How does a binder grip a helical surface where acidic, basic and oily side chains lie side by side? Covering hydrocarbon is generally favorable, but a charged group that loses its water needs a partner in return. That is the problem a nanobody faces on large ribosomal subunit protein uL29 from a Planctomycetota bacterium.

Target sequence: MKIDEIDSKTDSELAYDLGQMRKELFDLRFSAVAGSSSNTAQIKVIRRSIARVHTVLHERRSGIHGKAPKQ

Starting nanobody: QVQLQESGGGLVQAGGSLRLSCAASGQTSGLYTMGWFRQAPGKEREFVALIRLRLGIAYYADSVQGRFTISRDNAETTVYLQMNSLKPEDTAVYYCAAAGKRARQNEGEYDYWGQGTQVTVSS

The predicted pose of the binder on its target:
Amino acid sequence: MKIDEIDSKTDSELAYDLGQMRKELFDLRFSAVAGSSSNTAQIKVIRRSIARVHTVLHERRSGIHGKAPKQ
Amino acid sequence: QVQLQESGGGLVQAGGSLRLSCAASGQTSGLYTMGWFRQAPGKEREFVALIRLRLGIAYYADSVQGRFTISRDNAETTVYLQMNSLKPEDTAVYYCAAAGKRARQNEGEYDYWGQGTQVTVSS
């Protein structure tokens, strides 16, 4: 998920997406989804997306960089 | 209700490329997963690829990994299947499918289906 996509979403949408990304990450780590031989690359992408969402939510909550909660 | 309309099927020589499209219409705001399945004559329908519409995360069957790429448009209502390095064993009817949940490779998890589009790869 790119930073522009994250910035456009509400806090509630980002919280939902975090939950869904964690479920995807669990499935990849335990090979619950068919057949991707490149699980490592996908895991890395999802982990970066989770970190970016956390950073944006923290900035919104704390007022950093002119951010505020987004409804 | 959601309607799925496939396009892009056809005849192509081995080693060639083809791009399938699937446009969703109707009440699409509840869709979460879209994917592609295929059925060769005399065989069971098999999973090809899926994408999580909101997250853009994609999964592939081993038989197509590295050759096929699934993507979606910004509106999250159209998905594409770019098929490269096609082989005769890729010959099948390709079906688009959609679900309002985190569906995986089991076709029974998908509630909406397209009519199918024929892909024929000649040697």

All structures and outcomes here are computed, by predicting each complex and assessing its interface, and none is measured. Residues are numbered sequentially along each chain, not by an antibody scheme, and changes are always in the binder.

## Round 1: Y32H and Q105F

Q: Binder Y32 in CDR1 lies against target Q20 and hydrogen-bonds to it, while Q105 in CDR3 bonds to the backbone of target A34. What do Y32H and Q105F do together?

A: The design ranks about the same, and neither change is kept. H32 preserves the bond to Q20, while F105 trades A34 for contact with target V33.

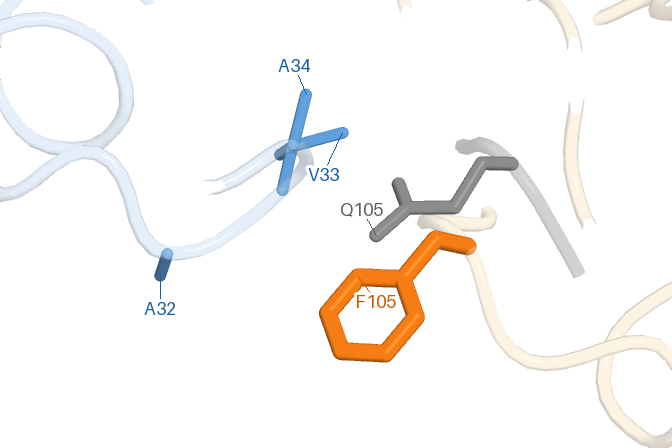
Q105F beside target A32, V33 and A34, with the old side chain gray, the new one orange and target residues blue. Throughout, dashed lines are the polar contacts of just the one model drawn; a bond that most other predictions lack is treated as absent in the text.

## Round 2: R102H

Q: R102 in CDR3 rests on target K23 and E24 and forms salt bridges with E24 and D27. How does histidine compare?

A: The variant is expected to be a weaker binder and is dropped. Its placement is too uncertain to reveal contacts, though a mostly neutral histidine is unlikely to preserve those salt bridges.

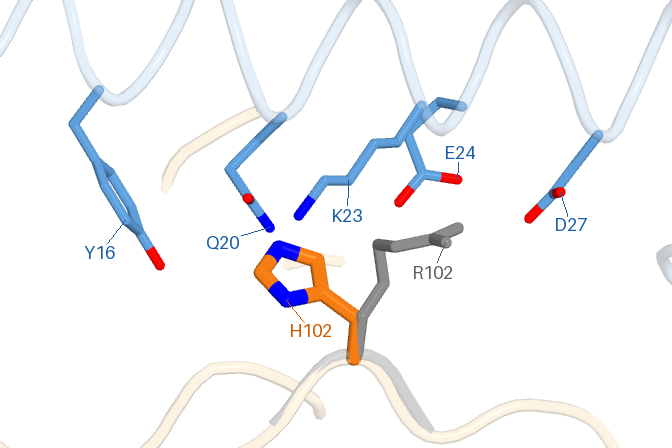
R102H overlaid on the earlier pose, with target Y16, Q20, K23, E24 and D27.

## Round 3: R52Y and R102Y

Q: Like binder R102, R52 in CDR2 pairs with the charge of target E24. What if both become tyrosine?

A: The pair ranks worse, so both arginines stay. In a shifted pose, Y52 hydrogen-bonds to E24, Y102 meets target Q20 and M21, and binder Y32 loses Q20. Lost charge pairing may be responsible, but neither change can be blamed alone.

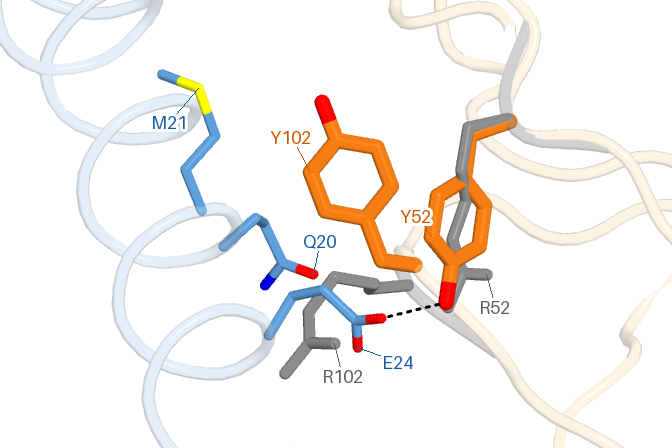
R52Y and R102Y with target Q20, M21 and E24, overlaid in the new pose.

## Round 4: L55F

Q: L55 in CDR2 sits against target D17, Q20 and M21. What does phenylalanine do here?

A: It ranks better, giving the best design so far. F55 touches the same residues, its broad ring perhaps covering them more fully. Elsewhere, binder R52 gains a salt bridge to target D27, and binder Y32 replaces Y59 in hydrogen-bonding to target E24.

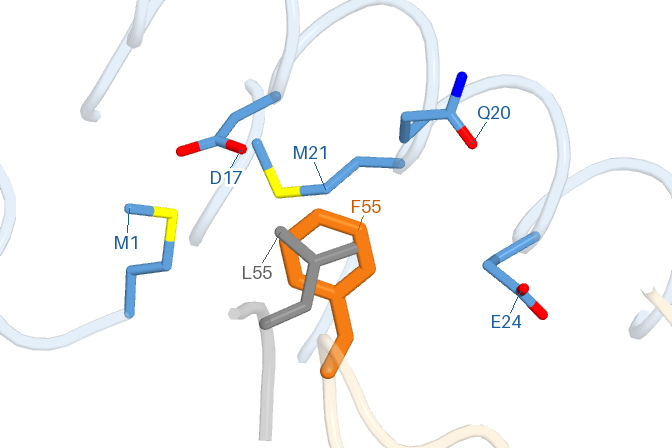
L55F among target M1, D17, Q20, M21 and E24.

## Round 5: K101R and R104N

Q: In CDR3, K101 has no consistent partner, while R104 pairs with target D27 and touches V33. What follows from K101R with R104N?

A: This is expected to be a stronger binder, and both changes carry forward. R101 still lacks a steady contact, and N104 keeps V33 but loses the salt bridge. These contacts do not explain the gain.

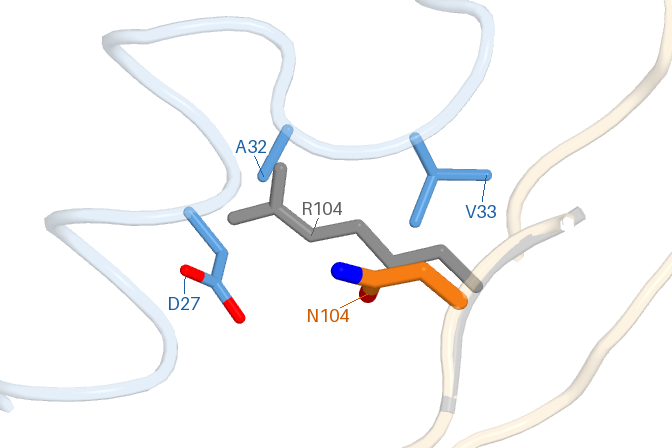
R104N near target D27, A32 and V33.

## Round 6: G30S

Q: G30 in CDR1 makes no lasting contact with the target. Does serine make a difference?

A: The ranking is essentially unchanged, and glycine stays. Serine finds no partner either, probably because it sits outside the interface.

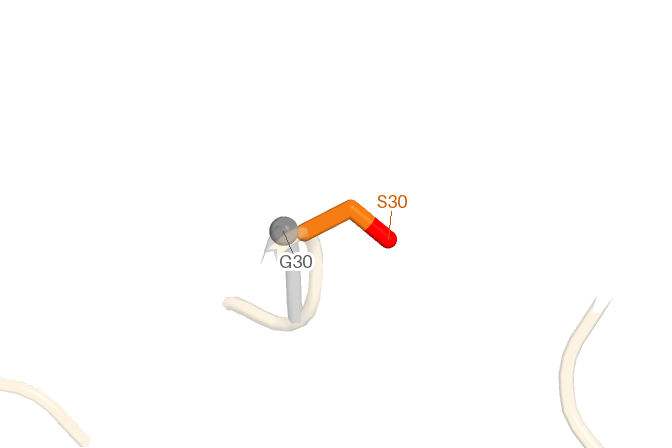
G30S, with no target residue near enough to draw.

## Round 7: G56E

Q: G56 in CDR2 only grazes target Q42. How does glutamate fare?

A: It ranks worse and is discarded. E56 has no stable target contact, leaving the cause unclear. The loop may need glycine's flexibility, or the site's acids may disfavor more negative charge.

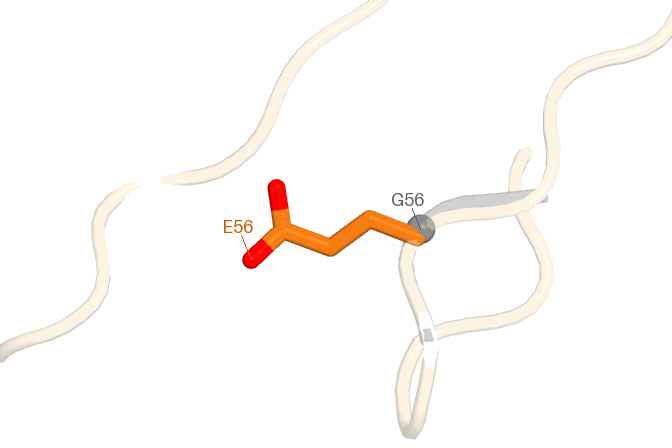
G56E, with no target residue within drawing range.

## Round 8: R102T

Q: Binder R102 now lies against target K23, bonds to its backbone, and pairs with E24 and D27. What happens with threonine?

A: The variant ranks better and becomes the best design so far. The pose shifts, and T102 hydrogen-bonds with the side chain and backbone of target Q20 while resting against K23 and E24. Binder Y32 now reaches target Y16 and D17. A small hydroxyl-bearing residue seems to allow a close fit that outweighs the lost salt bridges, and that the bulkier histidine and tyrosine may not permit.

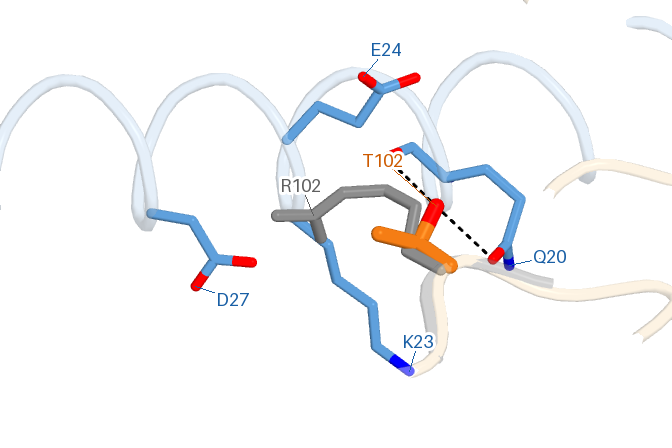
R102T with target Q20, K23, E24 and D27, overlaid in the new pose.

## Round 9: T102E

Q: Binder T102 bonds to target Q20, next to K23 and E24. What does glutamate do in its place?

A: A far weaker binder is expected, so threonine stays. E102 lies near target E24, the bonds to Q20 disappear, and the pose moves. Repulsion between the carboxylates probably compounds the loss of threonine's fit.

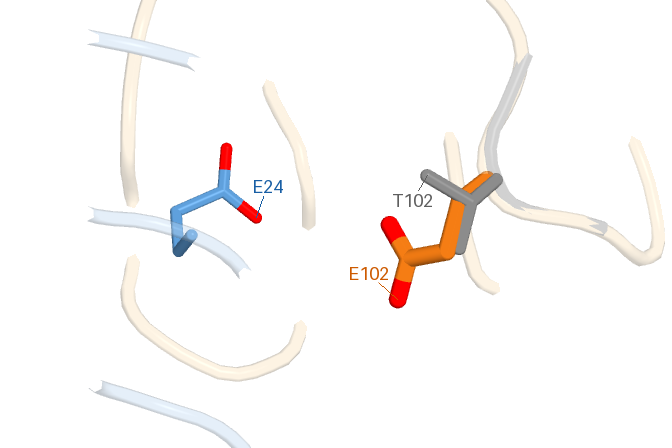
T102E with target E24, overlaid in the new pose.

## Round 10: R101K

Q: Binder R101 now brushes target Y16 and Q20. What if it returns to lysine?

A: The two rank about equally, and arginine remains. Lysine makes the same faint contacts. This hints that R104N mattered more in round 5, although the pose has since shifted.

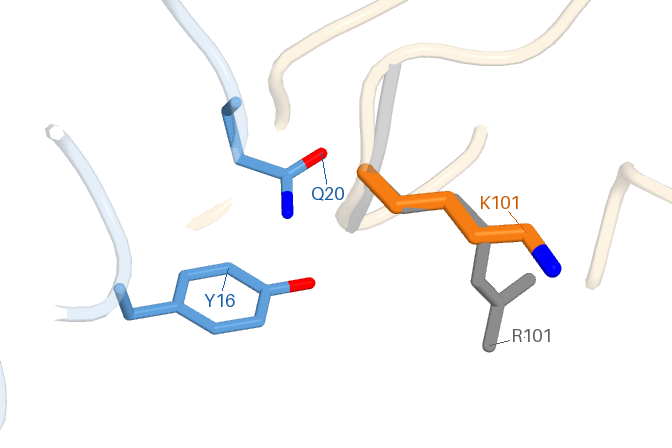
R101K near target Y16 and Q20.

## Round 11: R54G

Q: R54 in CDR2 forms salt bridges with target E5 and D17 and lies along M1 and M21, near the positive K9. What does removing its side chain do?

A: The design ranks far worse, and R54 is retained. G54 only skims target M1 and E5, and binder R52 loses its bridge to target D27. Arginine's charge pairing and packing apparently outweigh any repulsion from K9.

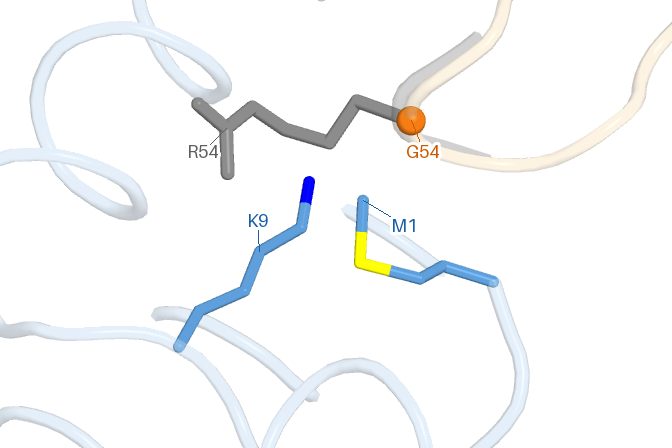
R54G with target M1 and K9, overlaid in the new pose.

## Round 12: R52N

Q: Binder R52 leans on target E24 and pairs with D27. How does asparagine compare?

A: It is expected to make a much weaker binder and is not kept. N52 hydrogen-bonds to E24, but the salt bridge is gone, and binder T102 loses a bond to target Q20. The position likely needs arginine's reach and charge.

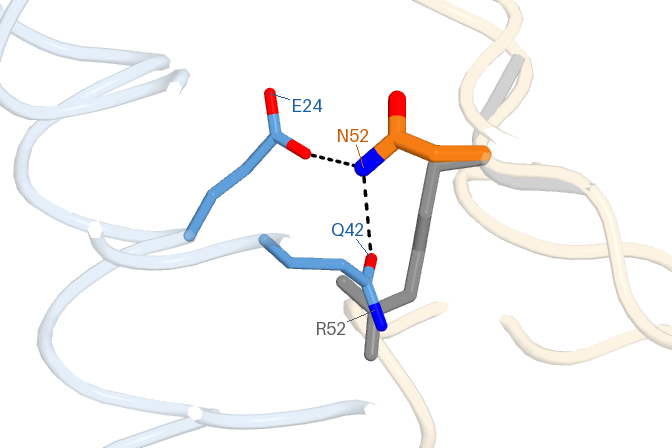
R52N with target E24 and Q42, overlaid in the new pose.

## Round 13: Y32L

Q: Binder Y32 contacts target Y16 and Q20 and hydrogen-bonds to D17. What is the effect of leucine?

A: The ranking hardly moves, and tyrosine stays. L32 keeps only Q20, while binder R54 adds packing against D17. As with histidine earlier, preserving contact with Q20 may be enough.

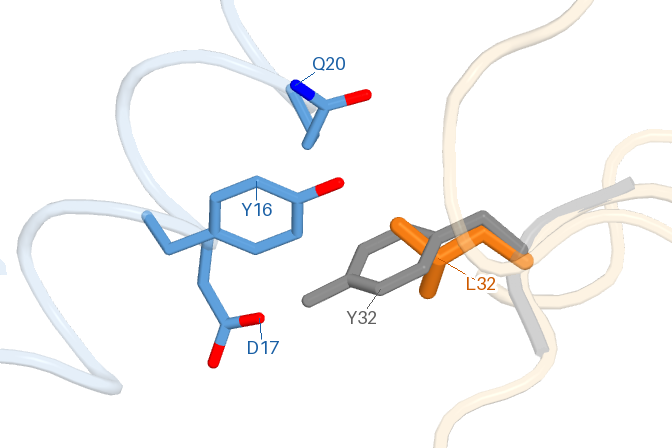
Y32L beside target Y16, D17 and Q20.

## Round 14: F55L

Q: Binder F55 now nestles among target M21, E24, V45, I46 and S49. What if leucine returns?

A: The reversal ranks far worse, so F55 remains. The binder adopts a different pose, with L55 against target M1, D17 and M21. The larger ring probably fills the mostly hydrophobic patch in a way leucine cannot, consistent with round 4.

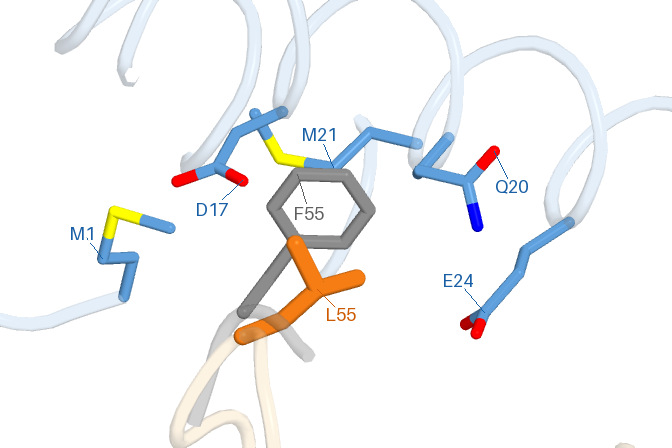
F55L with target M1, D17, Q20, M21 and E24, overlaid in the new pose.

## Round 15: Y59W

Q: Y59 in CDR2 makes only glancing contact with target D27 and L28. What does tryptophan bring?

A: It ranks about level with the best design so far and is not adopted. W59 spreads across target D27, L28, S31, V33, S36 and S37, while binder F55 loses target E24. Wider contact evidently need not improve a design.

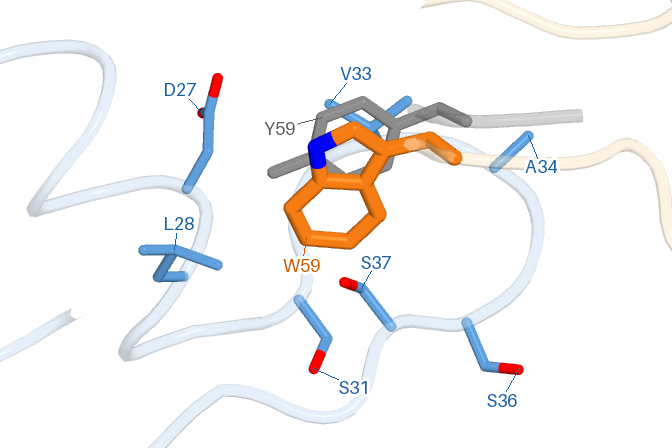
Y59W with target D27, L28, S31, V33, A34, S36 and S37.

## Round 16: Y59R

Q: And if the same Y59, lightly touching target D27 and L28, becomes arginine?

A: Predicted binding is similar, and tyrosine stays. R59 hydrogen-bonds to target S31, and binder N104 to target D27. Such different side chains faring alike suggests a tolerant edge position.

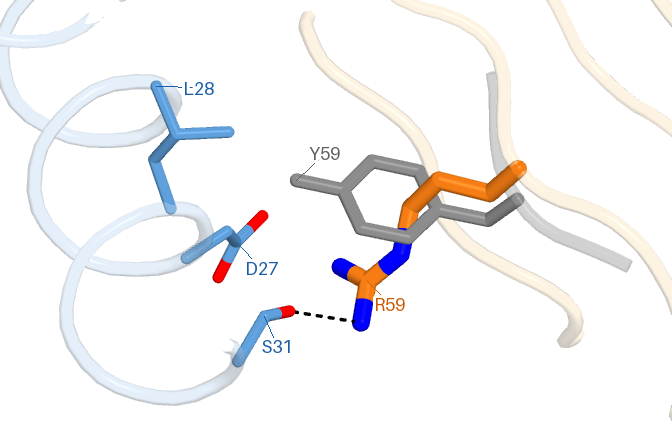
Y59R near target D27, L28 and S31.

## Round 17: R54N

Q: Binder R54 bridges target E5 and D17 while touching M1 and M21. How does asparagine fare there?

A: It ranks far worse and is rejected. N54 touches D17 without a salt bridge, and binder R52 again loses target D27. Together with glycine's result, this suggests a need for length and positive charge that polarity alone cannot meet.

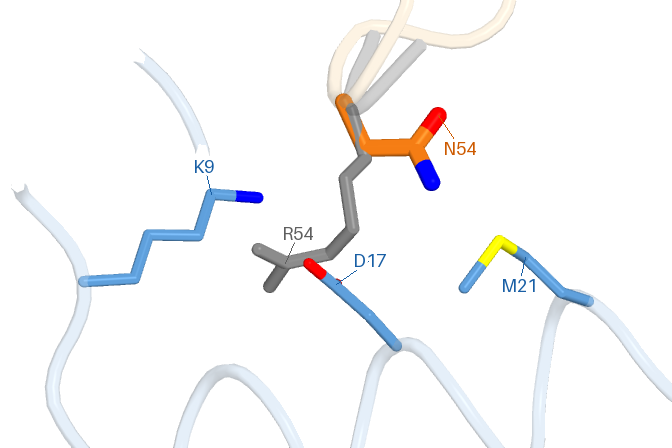
R54N with target K9, D17 and M21, overlaid in the new pose.

## What the target wants

The best design overall comes from round 8 and carries L55F, K101R, R102T and R104N. It ranks far better than the start, and its interface is confidently predicted.

Final sequence: QVQLQESGGGLVQAGGSLRLSCAASGQTSGLYTMGWFRQAPGKEREFVALIRLRFGIAYYADSVQGRFTISRDNAETTVYLQMNSLKPEDTAVYYCAAAGRTANQNEGEYDYWGQGTQVTVSS

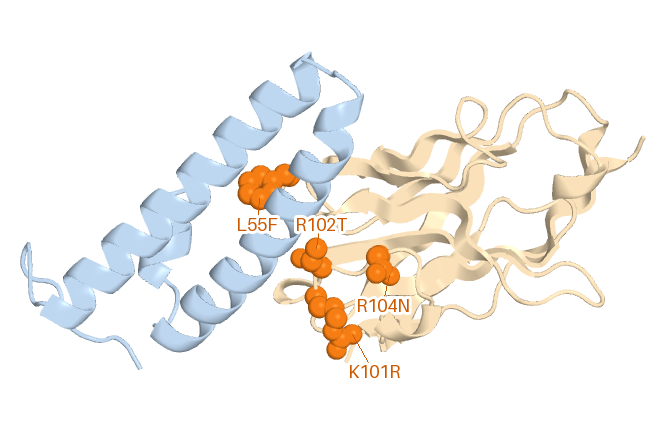
The final complex, with the target pale blue, the binder pale orange and the changed side chains as orange spheres.

The predictions favor an interface carried by binder positions 52, 54, 55 and 102. Long, positive side chains suit the first two, with R52 reaching target D27 and R54 reaching target E5 and D17. Position 55 favors phenylalanine against target M21, V45 and I46, and position 102 favors small, polar threonine bonded to target Q20.

Binder positions 30, 32, 59 and 101 tolerate the substitutions tried, with no clear gain. The predictions argue against short, neutral residues at 52 or 54, leucine at 55, histidine at 102, and glutamate at 56 or especially at 102, beside target E24.